Designing a nanobody against a ribonuclease P protein

An arginine sits in a loop of our target, next to a lysine and a short way from a helix bearing two phenylalanines. The target is the ribonuclease P protein component from Candidatus Nealsonbacteria, possibly just one domain of it, and the binder is a nanobody of 117 residues. All the structures and binding effects here are computed, and experiments would be needed to confirm them.

Target sequence: MPKENRLSKEKDFERVFAGGKSFKEKKIVLKKAENNLDFSRFGFIVGKRVSLKAVERNRIKRKMRESAKTNNLKKGYDAVVIALPGIKEDEIENDMRMLFKKSRMFKNEENINSSN

Starting nanobody: QVQLVESGGGLVQSGDSLRLSCTASGRIAILLDMGWYRQAPGKRRELVADIIAVEYINYADSVKGRFTISRDNTKDTVYLQMNSLKPEDTAVYYCNAIALRTGEEYWGKGTQVTVSS

Structure prediction before any mutation:
Amino acid sequence: MPKENRLSKEKDFERVFAGGKSFKEKKIVLKKAENNLDFSRFGFIVGKRVSLKAVERNRIKRKMRESAKTNNLKKGYDAVVIALPGIKEDEIENDMRMLFKKSRMFKNEENINSSN
Amino acid sequence: QVQLVESGGGLVQSGDSLRLSCTASGRIAILLDMGWYRQAPGKRRELVADIIAVEYINYADSVKGRFTISRDNTKDTVYLQMNSLKPEDTAVYYCNAIALRTGEEYWGKGTQVTVSS
Repeated sequence: MPKENRLSKEKDFERVFAGGKSFKEKKIVLKKAENNLDFSRFGFIVGKRVSLKAVERNRIKRKMRESAKTNNLKKGYDAVVIALPGIKEDEIENDMRMLFKKSRMFKNEENINSSN
Repeated sequence: QVQLVESGGGLVQSGDSLRLSCTASGRIAILLDMGWYRQAPGKRRELVADIIAVEYINYADSVKGRFTISRDNTKDTVYLQMNSLKPEDTAVYYCNAIALRTGEEYWGKGTQVTVSS
């Protein structure tokens, strides 16, 4: 994920977390808010309730980040994506796709009908 | 740098209610998860209830329908309303929290709940 598409400042996480619209697919939550920029920014959170092992948390975070194909997603949003306990790593790609569909984050419908 | 302070524990009779509260203080701005665990003598610490990702509530099967967790995000406070208490609910109750950005886990010192028959 390109650097400009990464949410990094504490205040931006707080703004999205406190005031963003929430969407859920299985064990993944997305909160989004408008950002008034010409690009979208994403933050990925995997807490210790998901796993006590940092290696596992980082692997899950990476899989979620890789599933966010920013060239296929709308601009102008900040989004925080949160893993919940019981998340299944082999389902993350599909669950992220359904989550972006539910949250209307795809630029158009061509990216929500991928073959499986 | 987050301190969790529990209150509301005590000695009560079977069938009574108690309300526990836990307030977070310090320089950490947002807590992602807050919840309650309990540990009876000779037993492992077990989850009682939590609120994860600010809004998703979970309960242990043994307390469903009797206990209610709620959270006041403006005060960084989590509550546990415990109704229809049973002697089996006797334990030290611990507040737990997970920080949003760092993922750090915090524990309170615990508050004793004792339910006599």

Numbering runs sequentially along each chain, with no antibody numbering scheme. That loop arginine is the target's Arg49, and the nanobody faces the site with its three binding loops, CDR1, CDR2 and CDR3. Each round mutates the best design so far, which we call the reference.

Round 1. We put lysine in place of both Gly35 in CDR1 and Tyr56 in CDR2, and of the two designs, the better predicted binder is the reference. Gly35 lies at the fringe of the target's Arg49, while Tyr56 rests on the target's Lys24 and Val29. The variant finds no reliable pose, so we have no new contacts to read. Repulsion from this basic surface is plausible, but we cannot blame either lysine individually.

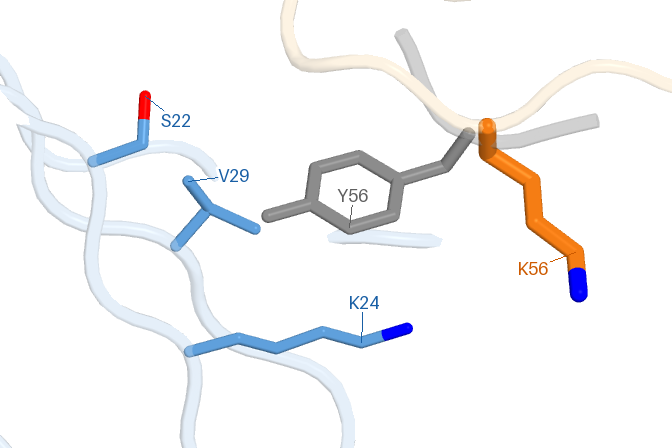
Lysine in place of Tyr56 near the target's Ser22, Lys24 and Val29, with the old side chain gray, the new one orange and target residues blue. Here and below, any dashes link polar atoms that lie close in one sampled model; the text follows the consensus of the predictions, so the two can differ.

Round 2. With valine in place of Gly35, predicted affinity roughly matches the reference. Valine only grazes the target's Arg49, as glycine does. The binder's Asn96 loses its hydrogen bond to that arginine and its Ile52 leaves the target's Pro85, apparently at little cost. We keep glycine.

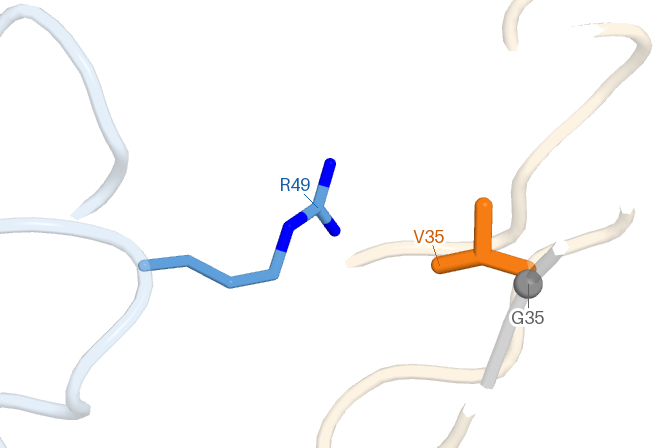
Valine in place of Gly35, with the target's Arg49.

Round 3. Here we assess proline in place of Leu100 and tyrosine in place of Glu105, both in CDR3, and modelled binding is on par with the reference. Leucine touches the target's Phe13, Phe17 and Ile45, whereas proline keeps only Ile45. Tyr105 settles against the target's Lys48, and in CDR1, Leu31 gains helix contacts as Leu32 loses its packing. Gains and losses may cancel, and the reference stays.

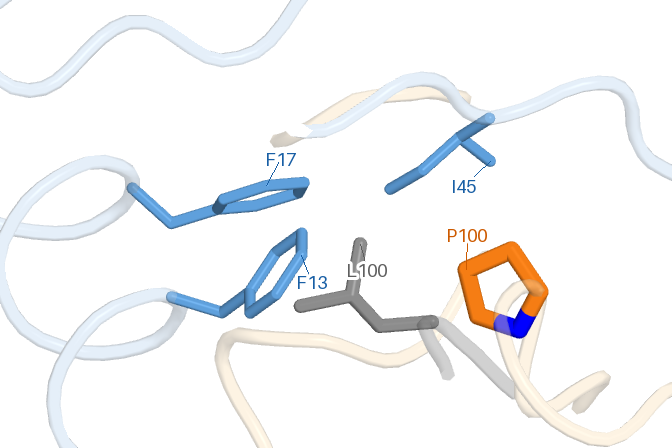
Proline in place of Leu100, with the target's Phe13, Phe17 and Ile45.

Round 4. For serine in place of Glu55 in CDR2 and leucine in place of Arg101 in CDR3, the prediction is essentially no change in affinity. Serine gives up a hydrogen bond to the target's Ser22 and a salt bridge to its Lys31. Leucine still lies against the target's Glu10 and Phe13, but without arginine's salt bridge to Glu10 or its hydrogen bond to the Ser8 backbone. Perhaps these polar bonds barely repay the cost of shedding water. Neither mutation is kept.

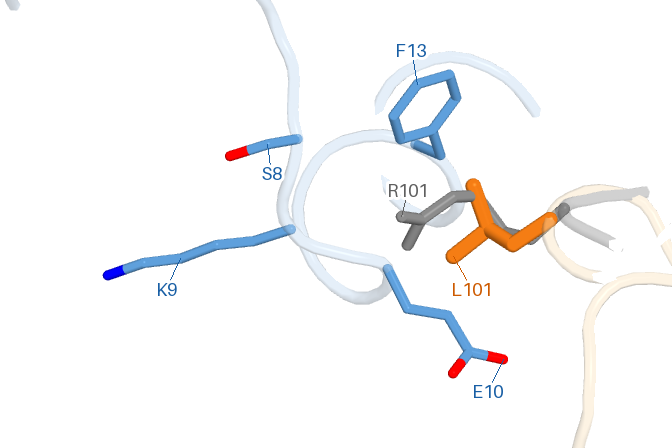
Leucine in place of Arg101, with the target's Ser8, Lys9, Glu10 and Phe13.

Round 5. As for alanine in place of Asp33 in CDR1, the nanobody is predicted to bind better. Aspartate presses against the target's Arg49 and forms a salt bridge, while alanine has no lasting contact, so the contacts alone don't explain the gain. The binder's Asp50 already pairs with that arginine, and a second carboxylate in this particular spot may cost more to bury than it returns. Ala33 joins the reference.

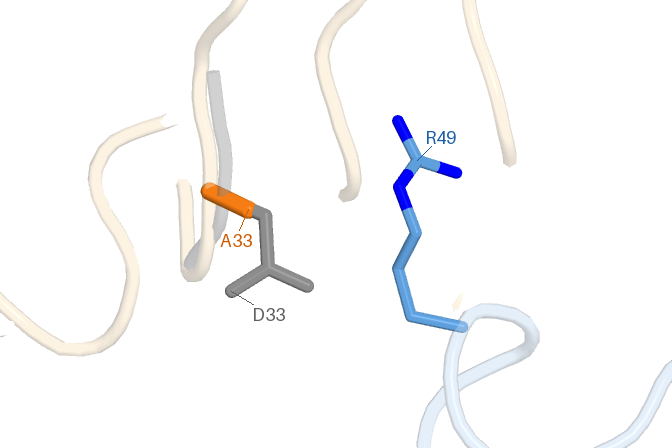
Alanine in place of Asp33, with the target's Arg49.

Round 6. Between the reference and a variant with phenylalanine in place of Val54 in CDR2, neither is the better predicted binder. Both side chains lie against the target's Phe17. The larger ring finds no further partner, so we stay with valine.

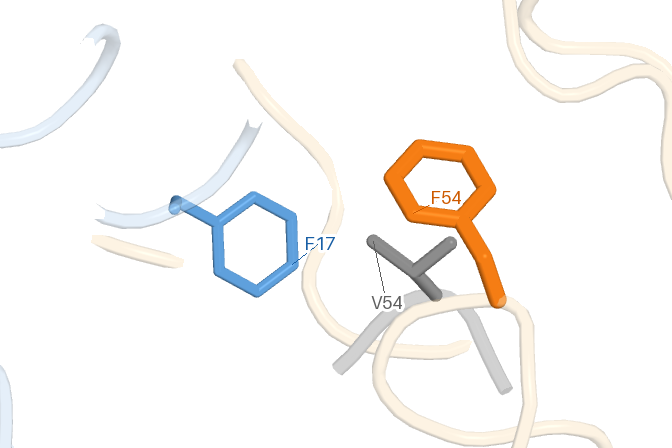
Phenylalanine in place of Val54, with the target's Phe17.

Round 7. With glutamate in place of Ile98 in CDR3, predicted affinity rises sharply. Isoleucine simply leans on the target's Arg49. Glutamate forms a salt bridge with it, lies along the target's Gly47 and Lys48, and hydrogen-bonds to the Lys48 backbone. The binder's Ala33 and Ile52 now also touch Arg49, and its Leu32 reaches the target's Ile45. A carboxylate that serves both side chain and backbone seems well suited to this basic loop, and we carry Glu98 forward.

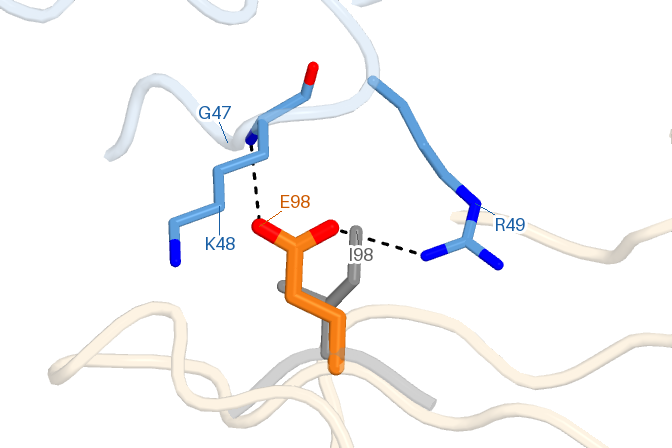
Glutamate in place of Ile98, with the target's Gly47, Lys48 and Arg49.

Round 8. We assess histidine in place of Asp50 in CDR2 together with tyrosine in place of Glu98, and computed binding is far weaker than that of the reference. Histidine hardly reaches the target's Arg49. Tyrosine touches and hydrogen-bonds to it, as the binder's Tyr37 now also does through a hydrogen bond, but glutamate's hold on the target's Gly47 and Lys48 is gone. Both salt bridges to Arg49 disappear, and neutral partners seem poor substitutes. We keep both acids.

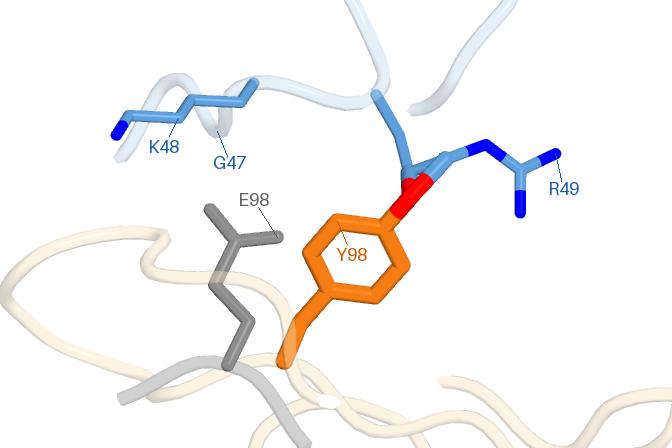
Tyrosine in place of Glu98, with the target's Gly47, Lys48 and Arg49.

Round 9. For phenylalanine in place of Tyr56, we get a prediction of little change in affinity. In the current reference, tyrosine contacts the target's Lys24 and Leu84 and hydrogen-bonds to its Lys27. Phenylalanine loses that bond and sits on the target's Lys24 and Val29. The hydroxyl looks dispensable, though with nothing gained, tyrosine remains.

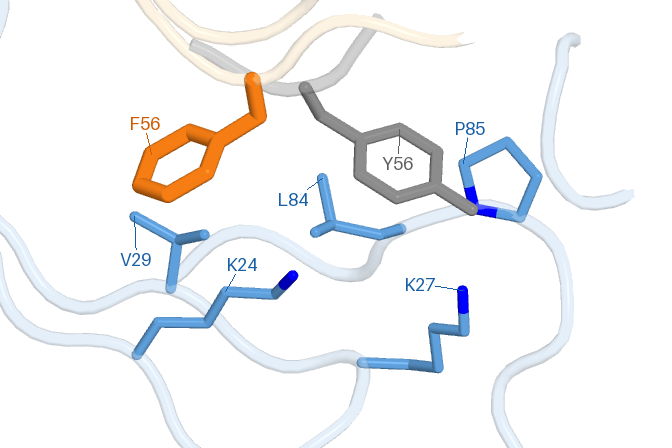
Phenylalanine in place of Tyr56, with the target's Lys24, Lys27, Val29, Leu84 and Pro85.

Round 10. Given glutamine in place of Ala33 and phenylalanine in place of Leu100, the nanobody is expected to bind about as well as before. Glutamine touches the target's Arg49, as alanine does. Phenylalanine adds the target's Phe13 and Val80 to leucine's current partners, Phe17 and Ile45. However, the binder's Asn96 and Glu98 lose their polar bonds to Arg49, which may offset the extra packing. The reference is unchanged.

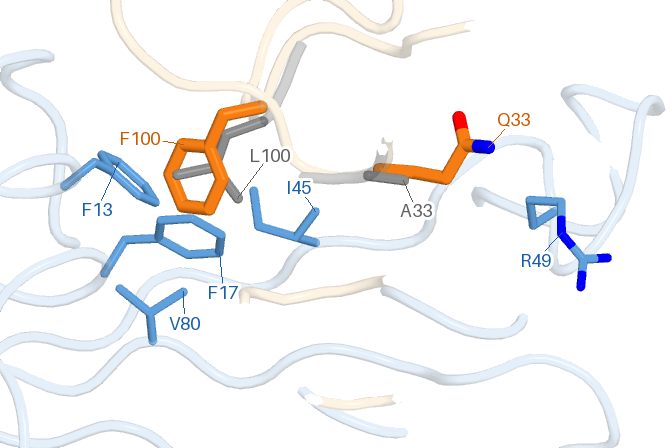
Phenylalanine in place of Leu100 and glutamine in place of Ala33, with the target's Phe13, Phe17, Ile45, Arg49 and Val80.

Round 11. Comparing the reference with phenylalanine in place of Leu32 in CDR1, the better predicted binder is the reference. Leucine touches the target's Ile45, while the ring lies on its Phe17 and Ile82 instead. The binder's Gly103 loses a backbone hydrogen bond to the target's Lys48, and Tyr56 leaves the target's Leu84. The added bulk may unsettle the neighboring loops.

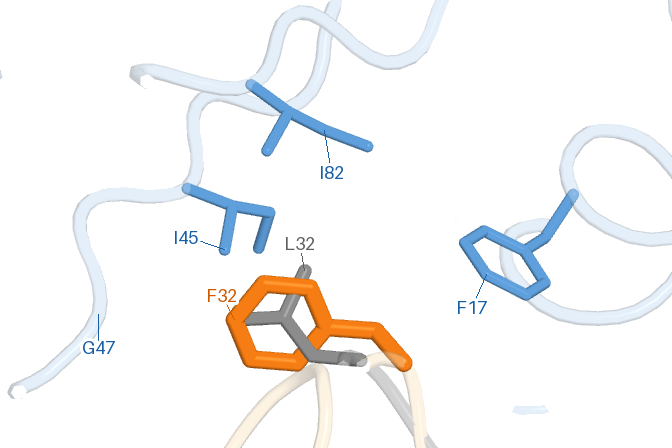
Phenylalanine in place of Leu32, with the target's Phe17, Ile45, Gly47 and Ile82.

Round 12. With leucine in place of Ile52 and proline in place of Ala53, both in CDR2, predicted affinity falls. Isoleucine fits against the target's Arg49, Leu84 and Pro85, whereas leucine only brushes the first two. Proline trades alanine's contact with the target's Ile82 for Phe17. Altered branching or a stiffer backbone could be responsible, and new contacts nearby evidently don't compensate. We discard both mutations.

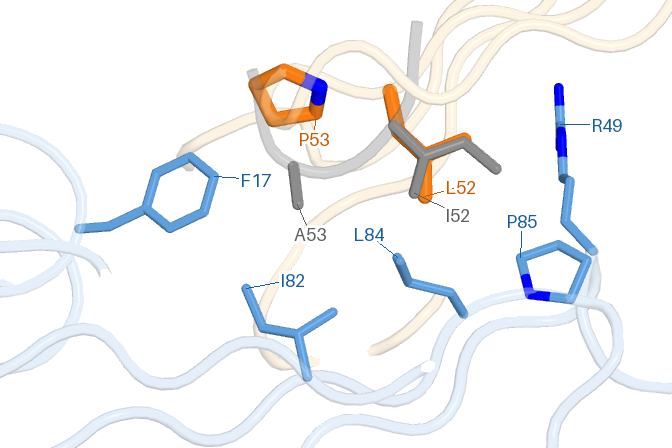
Leucine in place of Ile52 and proline in place of Ala53, with the target's Phe17, Arg49, Ile82, Leu84 and Pro85.

Round 13. The variant we assess has aspartate in place of Glu98 and isoleucine in place of Leu100, and its modelled binding is weaker than that of the reference. Isoleucine keeps leucine's contacts with the target's Phe17 and Ile45. Aspartate, one carbon shorter than glutamate, scarcely meets the target's Arg49 and loses both the salt bridge and the bond to the Lys48 backbone. That suggests reach matters as well as charge, although the two mutations aren't separated. The reference stands.

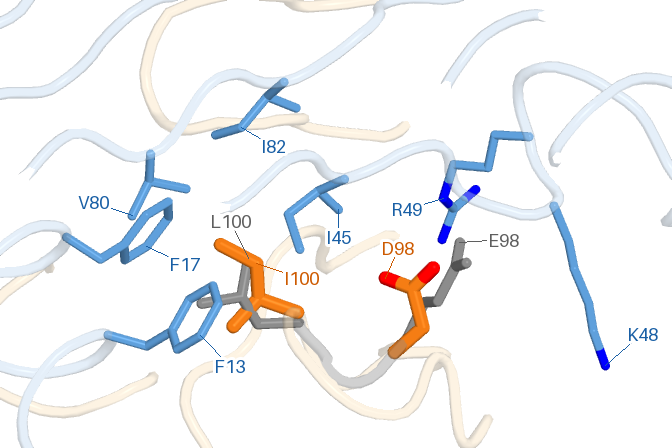
Isoleucine in place of Leu100 and aspartate in place of Glu98, with the target's Phe13, Phe17, Ile45, Lys48 and Arg49.

Round 14. For tyrosine in place of Glu98 with isoleucine in place of Arg101, the prediction is a large loss of affinity. Tyrosine lies against the target's Lys48 and Arg49 without glutamate's polar bonds. Isoleucine keeps arginine's packing on the target's Glu10 and Phe13 but drops its salt bridge and hydrogen bond. Since Arg101 was replaced without evident cost in round 4, suspicion falls mainly on position 98. We keep neither mutation.

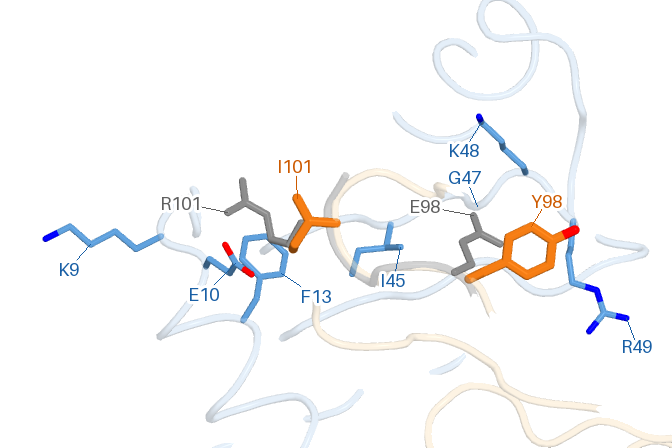
Tyrosine in place of Glu98 and isoleucine in place of Arg101, with the target's Glu10, Phe13, Gly47, Lys48 and Arg49.

Round 15. As for leucine in place of both Val54 in CDR2 and Gly103 in CDR3, the nanobody ends up with better predicted binding. Leu54 keeps valine's contact with the target's Phe17, which the binder's Ala53 now shares. Leu103 exchanges glycine's backbone hydrogen bond to the target's Lys48 for packing on Gly47, Lys48 and the helical Arg57. Covering the nonpolar stems of those basic side chains is a plausible benefit, but we cannot divide the credit. Both leucines enter the reference.

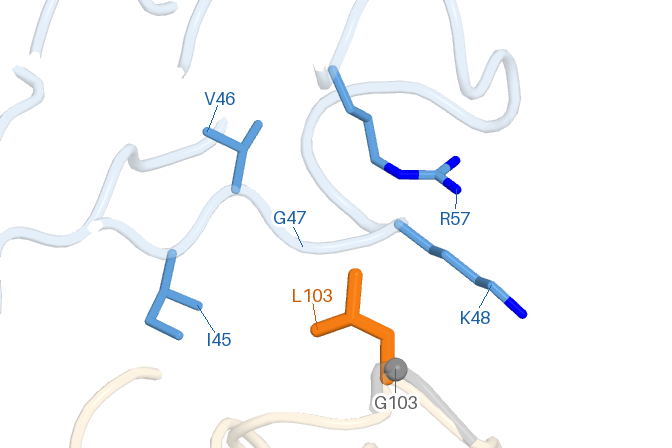
Leucine in place of Gly103, with the target's Val46, Gly47, Lys48 and Arg57.

Round 16. We try asparagine in place of Leu32 and arginine in place of Asn58 in CDR2, and of the two designs, the better predicted binder is the variant. Asn32 only skims the target's Ile45 and Ile82, where leucine packs. Asn58 has no stable partner, whereas Arg58 reaches the target's Pro85, while bringing positive charge close to its Arg49. The binder's Ala53 moves from the target's Phe17 to Val29 and Ile82, and Ile30 gains the target's Glu10. The loops may be seating better, but the contacts offer no clear explanation. Both mutations go forward.

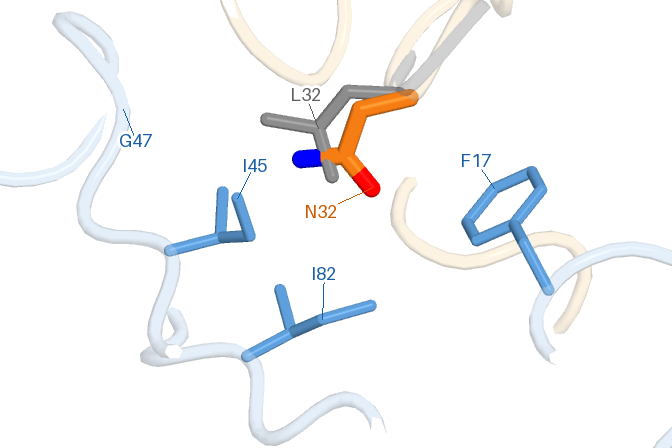
Asparagine in place of Leu32, with the target's Phe17, Ile45, Gly47 and Ile82.

Round 17. With isoleucine in place of Leu31 in CDR1 and phenylalanine in place of Leu100, predicted affinity drops steeply. Either residue at position 31 just grazes the target's Phe17. Phe100 retains the target's Phe13, Phe17 and Ile45 and adds Val80, but the binder's Ala53 and Glu55 leave the target's Val29, and Glu98 loses its packing on the target's Lys48. The same ring was tolerated in round 10, so the cause could be Ile31 or the changed surroundings. The reference stays.

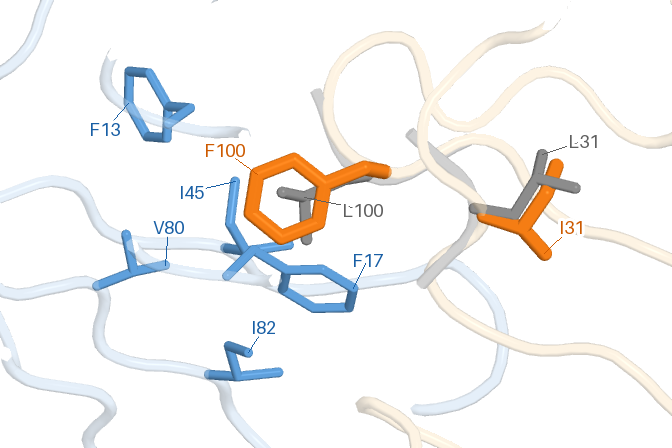
Phenylalanine in place of Leu100 and isoleucine in place of Leu31, with the target's Phe13, Phe17, Ile45, Val80 and Ile82.

Round 18. Here we assess arginine in place of Ile52, and computed binding is far weaker than that of the reference. Arginine keeps isoleucine's partners on the target, Arg49, Leu84 and Pro85, but sets a positive charge beside Arg49, and the binder's Asp50 loses its salt bridge there. Arg58 is accommodated nearby, so the likely problem is a like charge that also disrupts an existing ion pair. Isoleucine remains.

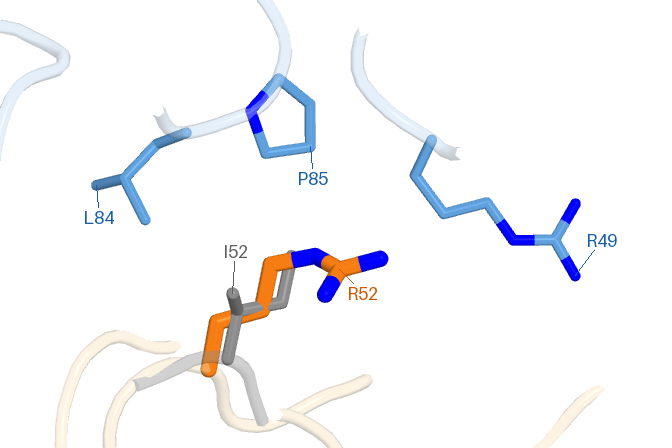
Arginine in place of Ile52, with the target's Arg49, Leu84 and Pro85.

The best design overall is the one from round 16, carrying Asn32, Ala33, Leu54, Arg58, Glu98 and Leu103. Its modelled interface is confident, and it is predicted to bind far better than the starting nanobody.

Final nanobody: QVQLVESGGGLVQSGDSLRLSCTASGRIAILNAMGWYRQAPGKRRELVADIIALEYIRYADSVKGRFTISRDNTKDTVYLQMNSLKPEDTAVYYCNAEALRTLEEYWGKGTQVTVSS

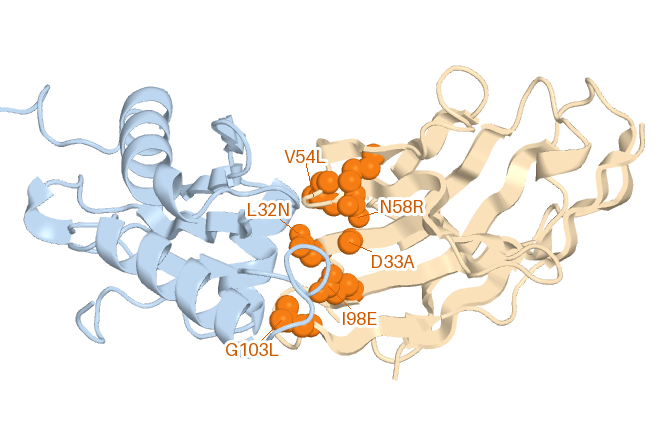
The whole final complex, with the target pale blue, the binder pale orange and the side chains that differ from the start as orange spheres.

So what does this target want? The predictions favor well-placed acids around its Arg49. Above all, that means glutamate at binder position 98, long enough to reach both the arginine and the Lys48 backbone, with Asp50 supplying another salt bridge. At binder position 33, they prefer alanine to a further acid.

Around that center, they favor moderately sized nonpolar side chains: Ile52 against the target's Leu84 and Pro85, Ile30, Leu54 and Leu100 around its Phe17, and Leu103 along its basic loop. Binder position 56 accepts either tyrosine or phenylalanine, and the polar bonds of the binder's Glu55 and Arg101 appear negotiable. Asn32 and Arg58 are supported only as a pair, as are Leu54 and Leu103.

The predictions argue against arginine at binder position 52, phenylalanine at 32, and lysines at 35 and 56 together. Every variant that shortens or neutralizes Glu98 also fares worse, and enlarging a nonpolar side chain to phenylalanine never brings a predicted gain here.